Minibinder mutants against an archease domain

The target is an archease domain-containing protein from an Elusimicrobiota bacterium.

Target sequence: MPFERIDSSGDAGIRAWGPDAHAAFSALGDGFYSLLTDASLVSPAGGLSLAVKAPTLESLAVKFLNELIHRAEEERFLGASCDARYSFSGGEHRLSVVILGEKFSSKKHTRGLMPKSATYHDLFAGPAGAGWEIRVILDA

Starting binder: MSEEKKEKLKDLIHKLGIKVKYRKPDDDVEAIKFQSGKDDNGNNDPFKELLKFLKEEDISYDDFFEILKELNQ

Modelled complex:
Amino acid sequence: MPFERIDSSGDAGIRAWGPDAHAAFSALGDGFYSLLTDASLVSPAGGLSLAVKAPTLESLAVKFLNELIHRAEEERFLGASCDARYSFSGGEHRLSVVILGEKFSSKKHTRGLMPKSATYHDLFAGPAGAGWEIRVILDA
Amino acid sequence: MSEEKKEKLKDLIHKLGIKVKYRKPDDDVEAIKFQSGKDDNGNNDPFKELLKFLKEEDISYDDFFEILKELNQ
């Protein structure tokens, strides 16, 4: 899996990467849900279709994760898989994401972290080496 | 996306019993929850079939999002 948990001064974070922006943002979403639960226990019984836009890659990553946090908090949604599509046009960064997953059930799923928000601390999003990388620290 | 392809996608979503709910938390974020109204024994055939159709018909996730938004009641 092209993501890993990182830690910064006691806060959890995600490092995600891929050969292009689509893959890196997809991995960021997958990495996020891996912090919330054991994703292997999550069934694709429903999903989310998201449209996110932002003036920078950094704010795009933060807005994306904050929406995932909101759905986990408000609707207890857990993602099994994320498939993101990135584009840039007219000075605007955009993500279109399809996430398959289901509502948390204490009889089925494990409990992990429940972040409050994504932060801009040590944030990176963009080309790195031969591909793309995104690093986001979460306020838990 | 052509009107014919839109109708095929809408017909598939209806056939699969997929329900949608739209939310717009702010100007920069829109989200649509979709889920099956059918209770299947541990399988994910409706969404696997849906995603296969999107890929085979070369339907972008942007176009998919807009169709789901049109189906929101």
């Amino acid at each position: 899996m092209p993501f890993e948990r990182i830690d910064s001064s006691g806060d959890a974070g995600i490092r995600a990467w891929g050969p292009d922006a689509h893959a890196a943002f997809s991995a960021l979403g997958d990495g996020f849900y891996s912090l919330l639960t054991d994703a292997s226990l999550v069934s694709p019984a429903g999903g989310l279709s998201l449209a996110v836009k932002a003036p920078t890659l950094e704010s795009l990553a933060v807005k994306f994760l904050n929406e995932l946090i909101h759905r986990a908090e408000e609707e207890r949604f857990l993602g099994a898989s994320c498939d993101a599509r990135y584009s840039f046009s007219g000075g605007e960064h955009r993500l279109s994401v399809v996430i398959l997953g289901e509502k948390f059930s204490s009889k089925k799923h494990t409990r992990g972290l429940m972040p409050k928000s994504a932060t801009y601390h040590d944030l990176f999003a963009g080309p790195a080496g031969a591909g793309w990388e995104i690093r986001v620290i979460l306020d838990a | 996306m052509s009107e014919e392809k839109k109708e095929k996608l809408k017909d598939l979503i209806h056939k699969l019993g997929i329900k949608v709910k739209y939310r717009k938390p702010d100007d920069d974020v829109e989200a649509i929850k979709f889920q099956s109204g059918k209770d299947d024994n541990g399988n994910n055939d409706p969404f696997k079939e849906l995603l296969k159709f999107l890929k085979e018909e070369d339907i972008s996730y942007d176009d998919f999002f807009e169709i789901l938004k049109e189906l929101n009641q």

All structures and binding outcomes here are computed predictions, not measurements.

The first mutant combines R23K, E30D and L68A. Binder R23 forms a salt bridge with target E75, E30 pairs its backbone with target A51, and L68 grazes target S49. The set is expected to hurt badly. K23 and D30 keep the old interactions, but A68 loses contact and binder F64 leaves target V98. Shrinking the leucine may loosen the packing around its helix.

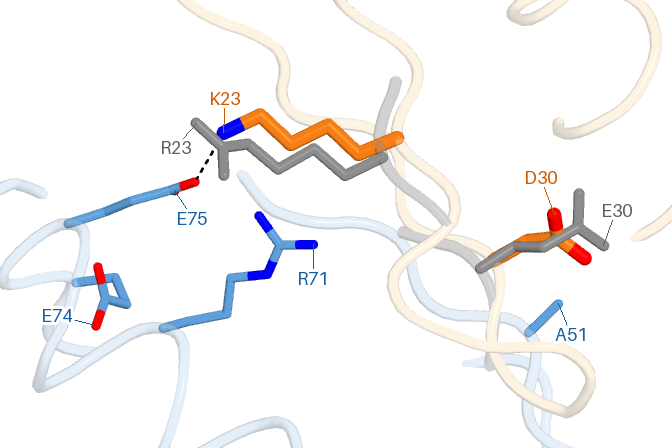
R23K and E30D near target A51, R71, E74 and E75, with old side chains gray, new ones orange and target residues blue. Dashes in these pictures mark polar contacts in a single prediction; the text counts only contacts that most of the models share.

The starting binder, still the incumbent, next takes E30F, K33E and L68F. Besides the A51 and S49 contacts, this involves K33, which rests on target L48. These replacements are expected to hurt severely. The mutant cannot be placed reliably on the target, so contacts offer no explanation.

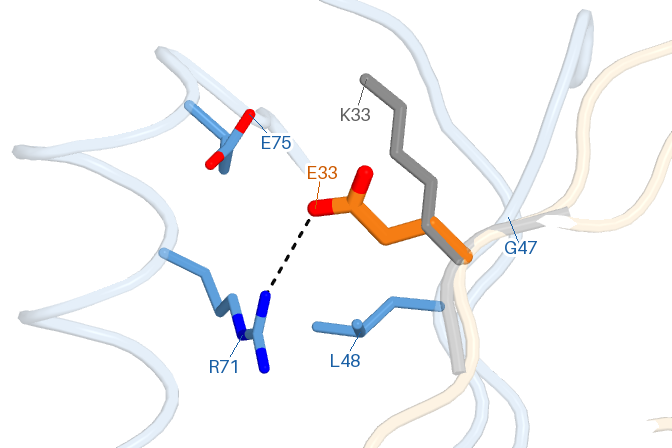
K33E with target G47, L48, R71 and E75.

I32A and Q35T alter the binder's second strand, where I32 pairs with target S49 and Q35 brushes target A45 and G46. Little change in binding is expected, and the incumbent stays. T35 makes no steady contact, while A32 retains the pairing, which uses backbone atoms and evidently needs no large side chain.

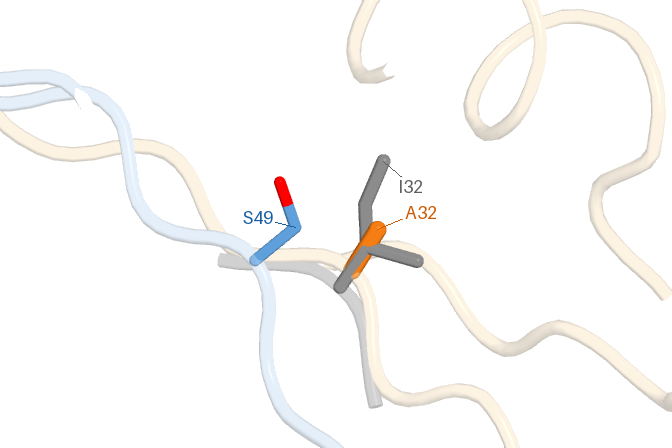
I32A beside target S49.

Next come D28M, S36V and D62L. Binder D28 pairs with target K53's backbone and forms a salt bridge with target K63, S36 skims target A45, and D62 hydrogen-bonds to target S96. A large loss of binding is expected. The binder docks differently, with M28 barely reaching target S49 through A51 and L62 on target V98. Greasy side chains probably cannot supply the polar bonds that oriented it.

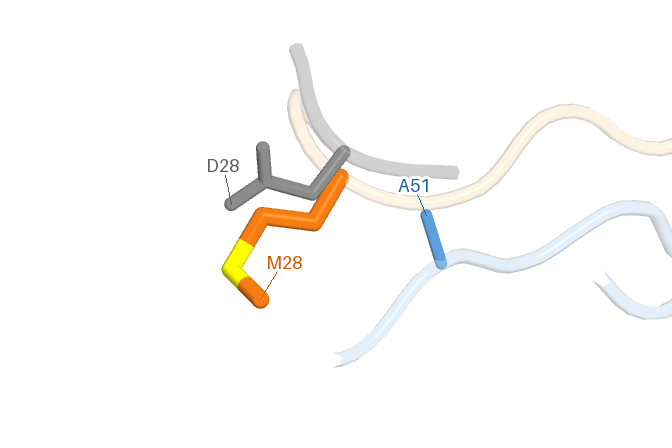
D28M near target A51, with the old binder overlaid on the new pose.

V29D, A31S and Y61W follow. V29 lies against target V52 and E67, A31 lightly touches target S49, L50, E67 and R71, and Y61 hydrogen-bonds to target D83 while covering R85, S96 and V98. This is expected to hurt greatly, although S31 gains hydrogen bonds and W61 covers the same patch. Binder D29 now sits near target E67, and that repulsion may be why binder D28 loses its backbone bond to target K53.

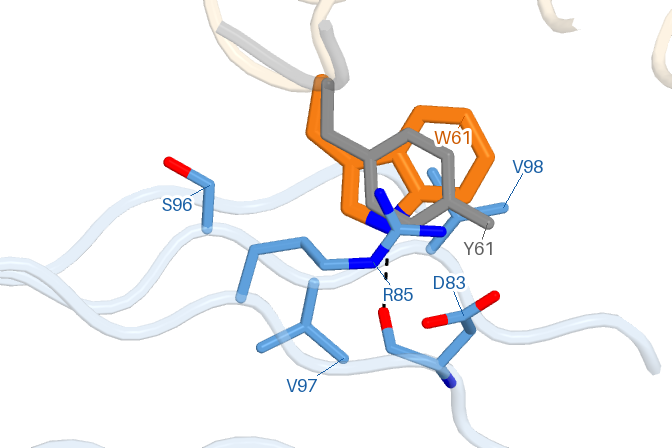
Y61W with target D83, R85, S96, V97 and V98.

In the mutant with P25I, A31V and N44T, the old P25 and A31 both graze target E67, and N44 leans on target P44. The combination is expected to help and becomes the incumbent. I25 and V31 both pack against E67, while T44 has no steady contact. Fuller nonpolar packing along the glutamate's stem is a plausible cause, though no replacement is isolated.

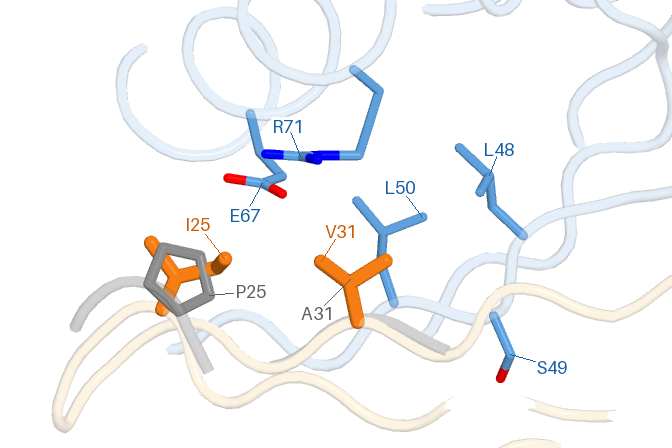
A31V and P25I with target L48, S49, L50, E67 and R71.

F34H and F47W change neighboring aromatics. Binder F34 spreads over target G46 through S49 and L100, and F47 covers target A45, G46 and L100. The pair is expected to hurt. H34 hydrogen-bonds to S49 but leaves L100, and W47 holds only L100. Glycines leave the target's backbone exposed, and phenylalanine may simply fit that flat surface better.

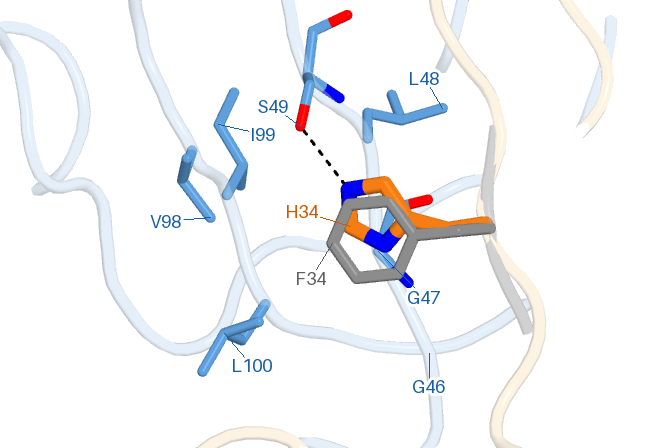
F34H with target G46 through S49 and V98 through L100.

With I25K and E30D, the contacts at stake are I25 on target E67 and the backbone pairing of E30 with target A51. No real difference is expected, so neither is kept. D30 still pairs, but K25 makes no steady contact, suggesting that the isoleucine's packing is dispensable.

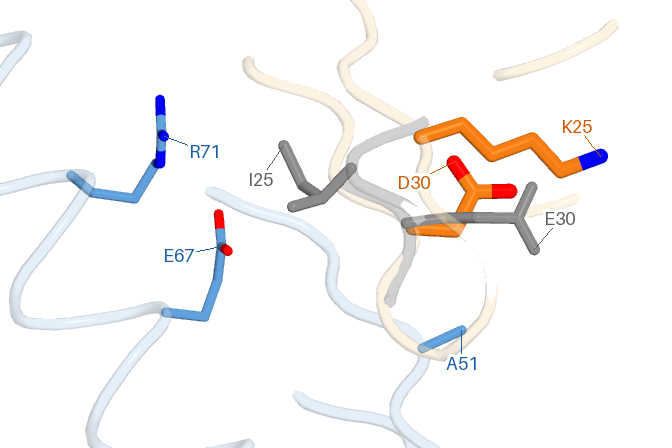
E30D and I25K near target A51, E67 and R71.

The next replacements are K33D, F47I and L68V. In the incumbent, K33 rests on target L48 and forms a salt bridge with target E75, F47 covers target A45, G46 and L100, and L68 grazes target S49. Together they are expected to hurt. D33 puts a negative charge beside E75, I47 loses A45 and V68 loses contact. Charge reversal is an appealing explanation, but poorer packing could contribute.

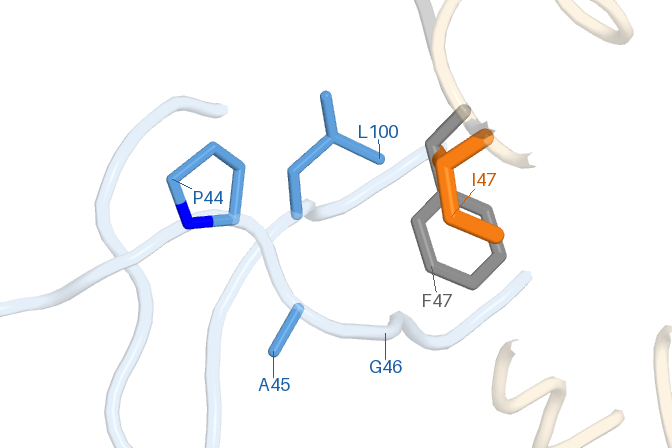
F47I with target P44, A45, G46 and L100.

E30K, F34L and F65W involve the pairing with target A51, the F34 patch, and F65's seat on target S49, L50 and A51. Expect them to hurt a great deal. The backbone bonds survive, but L34 packs only on target G47 and W65 only on A51. Strand pairing apparently needs well-fitted side chains around it.

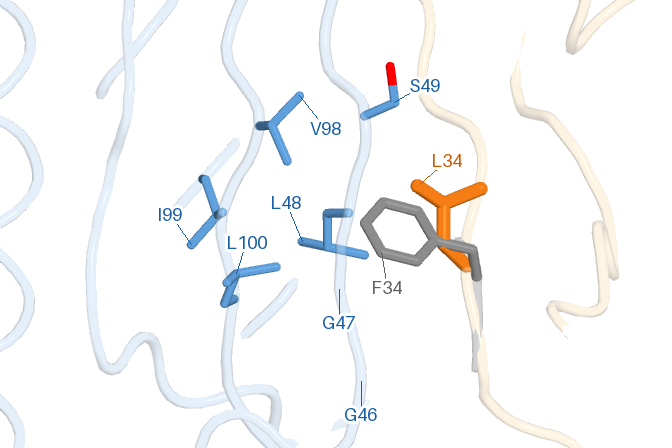
F34L with target G46 through S49 and V98 through L100.

Now take R23E, D28Q and L51N. Binder R23 sits near target R71 and forms a salt bridge with target E74, D28 forms one with target K63, and L51 packs on target L100. The mutant is expected to hurt binding. E23 attracts R71 but lies near the like-charged target E75, Q28 keeps a hydrogen bond to K63 without the charge, and N51 barely reaches L100. The lost attraction and nonpolar contact may outweigh the new salt bridge.

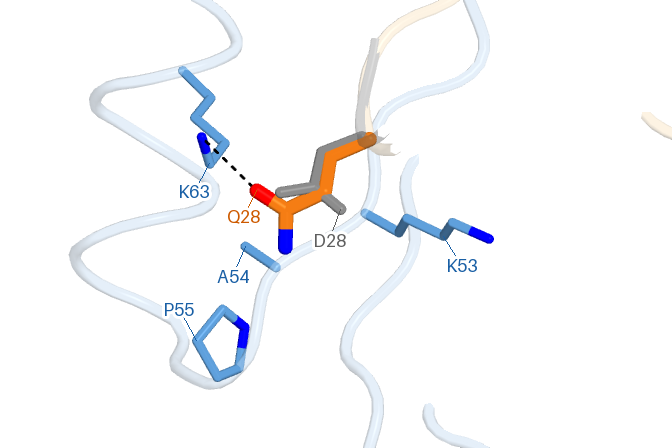
D28Q with target K53, A54, P55 and K63.

E30Q, Y61N and D62K replace residues that hydrogen-bond to target A51, D83 and S96, respectively. Binding is expected to stay about level, and the incumbent remains. Q30 keeps the pairing and K62 only brushes S96, while N61 bonds to the backbone of D83 and S96 and still packs on target R85 and V98. Those bonds may compensate for the missing ring.

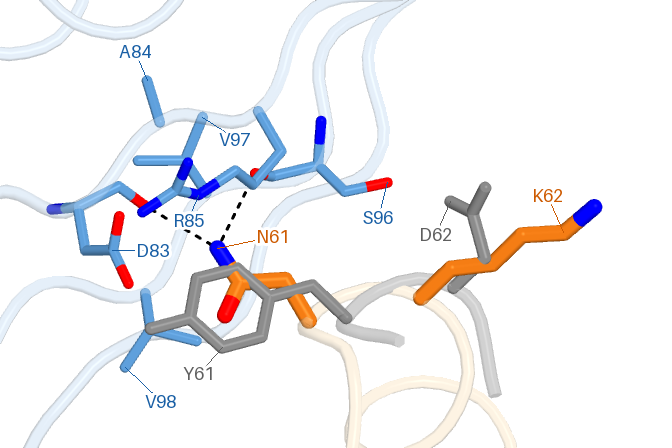
Y61N and D62K with target D83 through R85 and S96 through V98.

F34Y and F64W enlarge the binder rings lying on target G46 through S49 and L100, and on target V98, respectively. This is expected to hurt. Both new side chains hydrogen-bond to S49, but Y34 leaves L100 and W64 leaves V98. As with H34, polar bonds seem a poor exchange for nonpolar packing here.

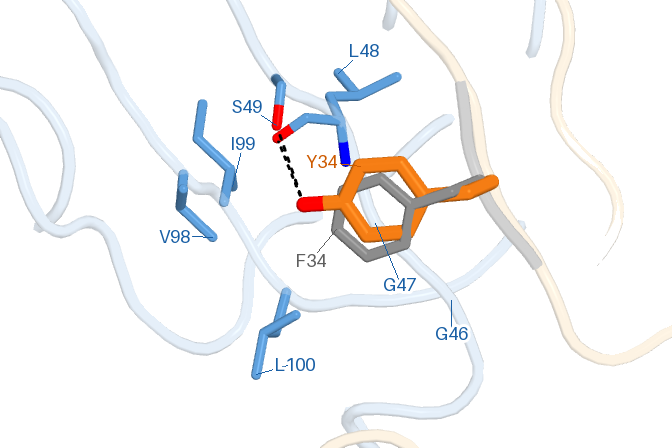
F34Y with target G46 through S49 and V98 through L100.

Another mutant joins E30Y with Y61N, at the residues contacting target A51 and the target D83 patch. Here the change is expected to hurt badly. N61 makes the same contacts as in the neutral mutant with E30Q and D62K, which casts suspicion on Y30. Its backbone still pairs, and although binder F65 loses target L50, the contacts hardly explain so large a drop.

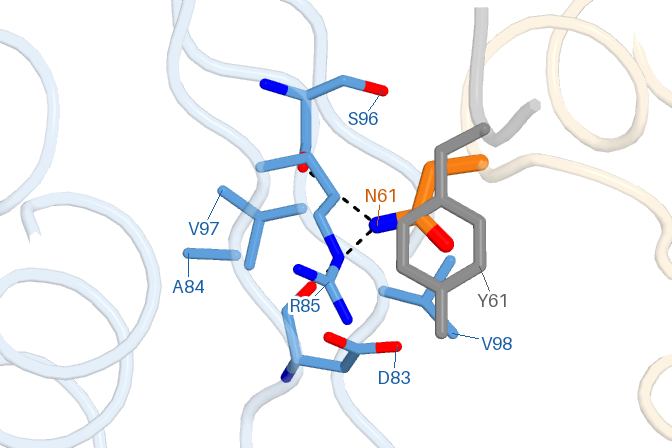
Y61N with target D83 through R85 and S96 through V98.

F65I and L68K both fall in the binder's third helix, where F65 covers target S49 through A51 and L68 just reaches S49. They are expected to hurt severely. I65 barely meets A51 and K68 has no steady contact. The lost ring probably matters, and lysine may also disturb the binder's own packing.

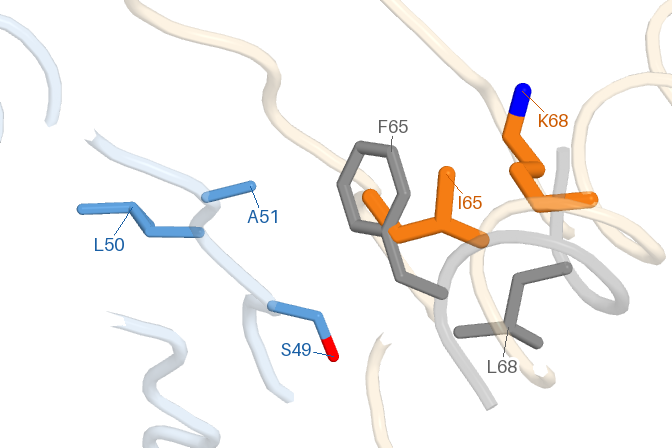
F65I and L68K with target S49, L50 and A51.

E30P, F34M and F64W revisit the residues on target A51, the target's glycine stretch and target V98. A steep decline in binding is expected. P30 still bonds to A51 and packs on it, but M34 packs only on target L48, and W64 again trades V98 for target S49. Lost aromatic coverage is a likely cause, and proline may strain the strand.

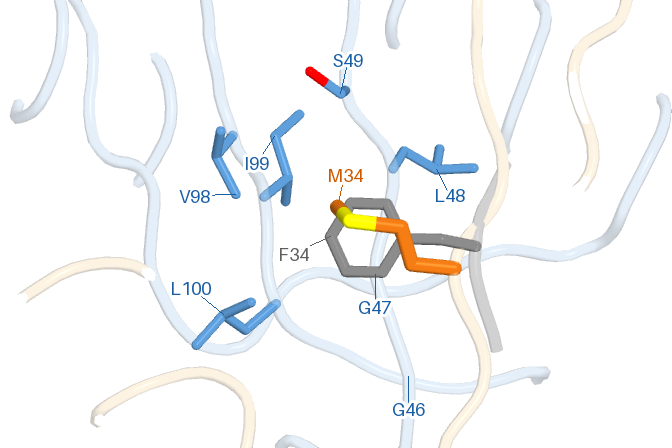
F34M with target G46 through S49 and V98 through L100.

R23K and I32A are then combined, replacing the arginine bridged to target E74 and the isoleucine paired with target S49. The pair is expected to help, making this the incumbent. A32 keeps its backbone bond and binder T44 settles on target P44 and A45, yet K23 loses the salt bridge and some aromatic packing disappears. The contacts do not explain the gain, and both replacements appeared earlier in mutants that brought no improvement.

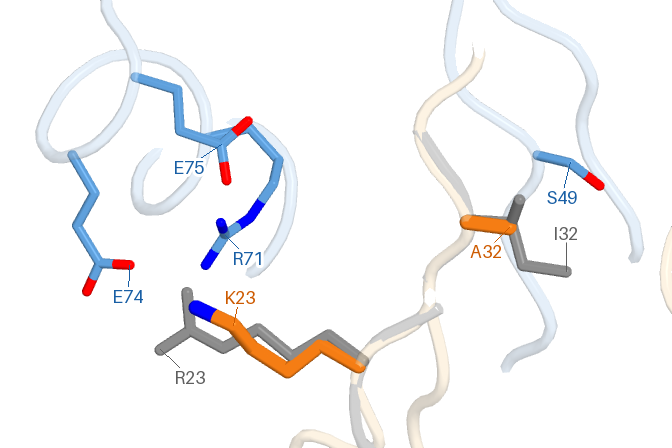
R23K and I32A with target S49, R71, E74 and E75.

N43S and F47M change binder N43, which skims target A45, and F47, now on target A45 and G46. They are expected to make little difference and are not kept. S43 loses contact, but M47 holds both partners, so a flexible nonpolar chain can apparently stand in for this ring.

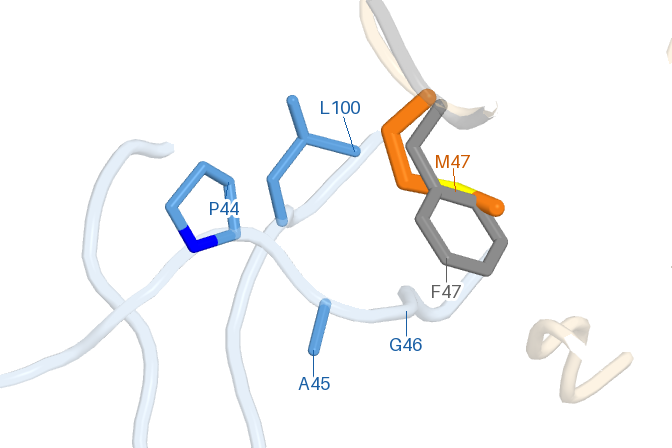
F47M with target P44, A45, G46 and L100.

The best design overall carries R23K, P25I, A31V, I32A and N44T. It has a confidently modelled interface and is predicted to bind better than the start.

Final binder: MSEEKKEKLKDLIHKLGIKVKYKKIDDDVEVAKFQSGKDDNGNTDPFKELLKFLKEEDISYDDFFEILKELNQ

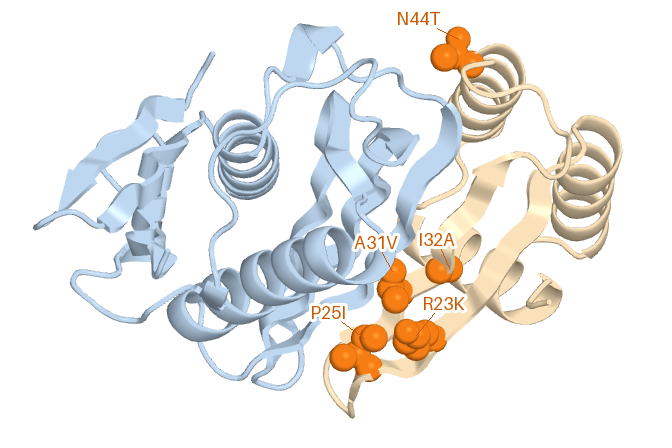
The whole final complex, with the target pale blue, the binder pale orange and side chains that differ from the start as orange spheres.

The predictions favor a binder strand whose positions 30, 32 and 34 pair with the backbone of target A51, S49 and G47. Alanine suffices at binder position 32, and glutamate, aspartate or glutamine suits 30. Around that strand, they favor phenylalanine at 34, 64 and 65, phenylalanine or methionine at 47, and leucine at 51 and 68, with this group covering target A45 through A51, V98 and L100.

At the edges, they favor binder D28 against target K63, K33 near target E75, valines at 29 and 31, and tyrosine or asparagine at 61 beside target D83. They disfavor acids at binder positions 29 and 33, aromatics at 30, and trading nonpolar packing for hydrogen bonds to target S49. Since every mutant carries several replacements, these single-position preferences remain inferences.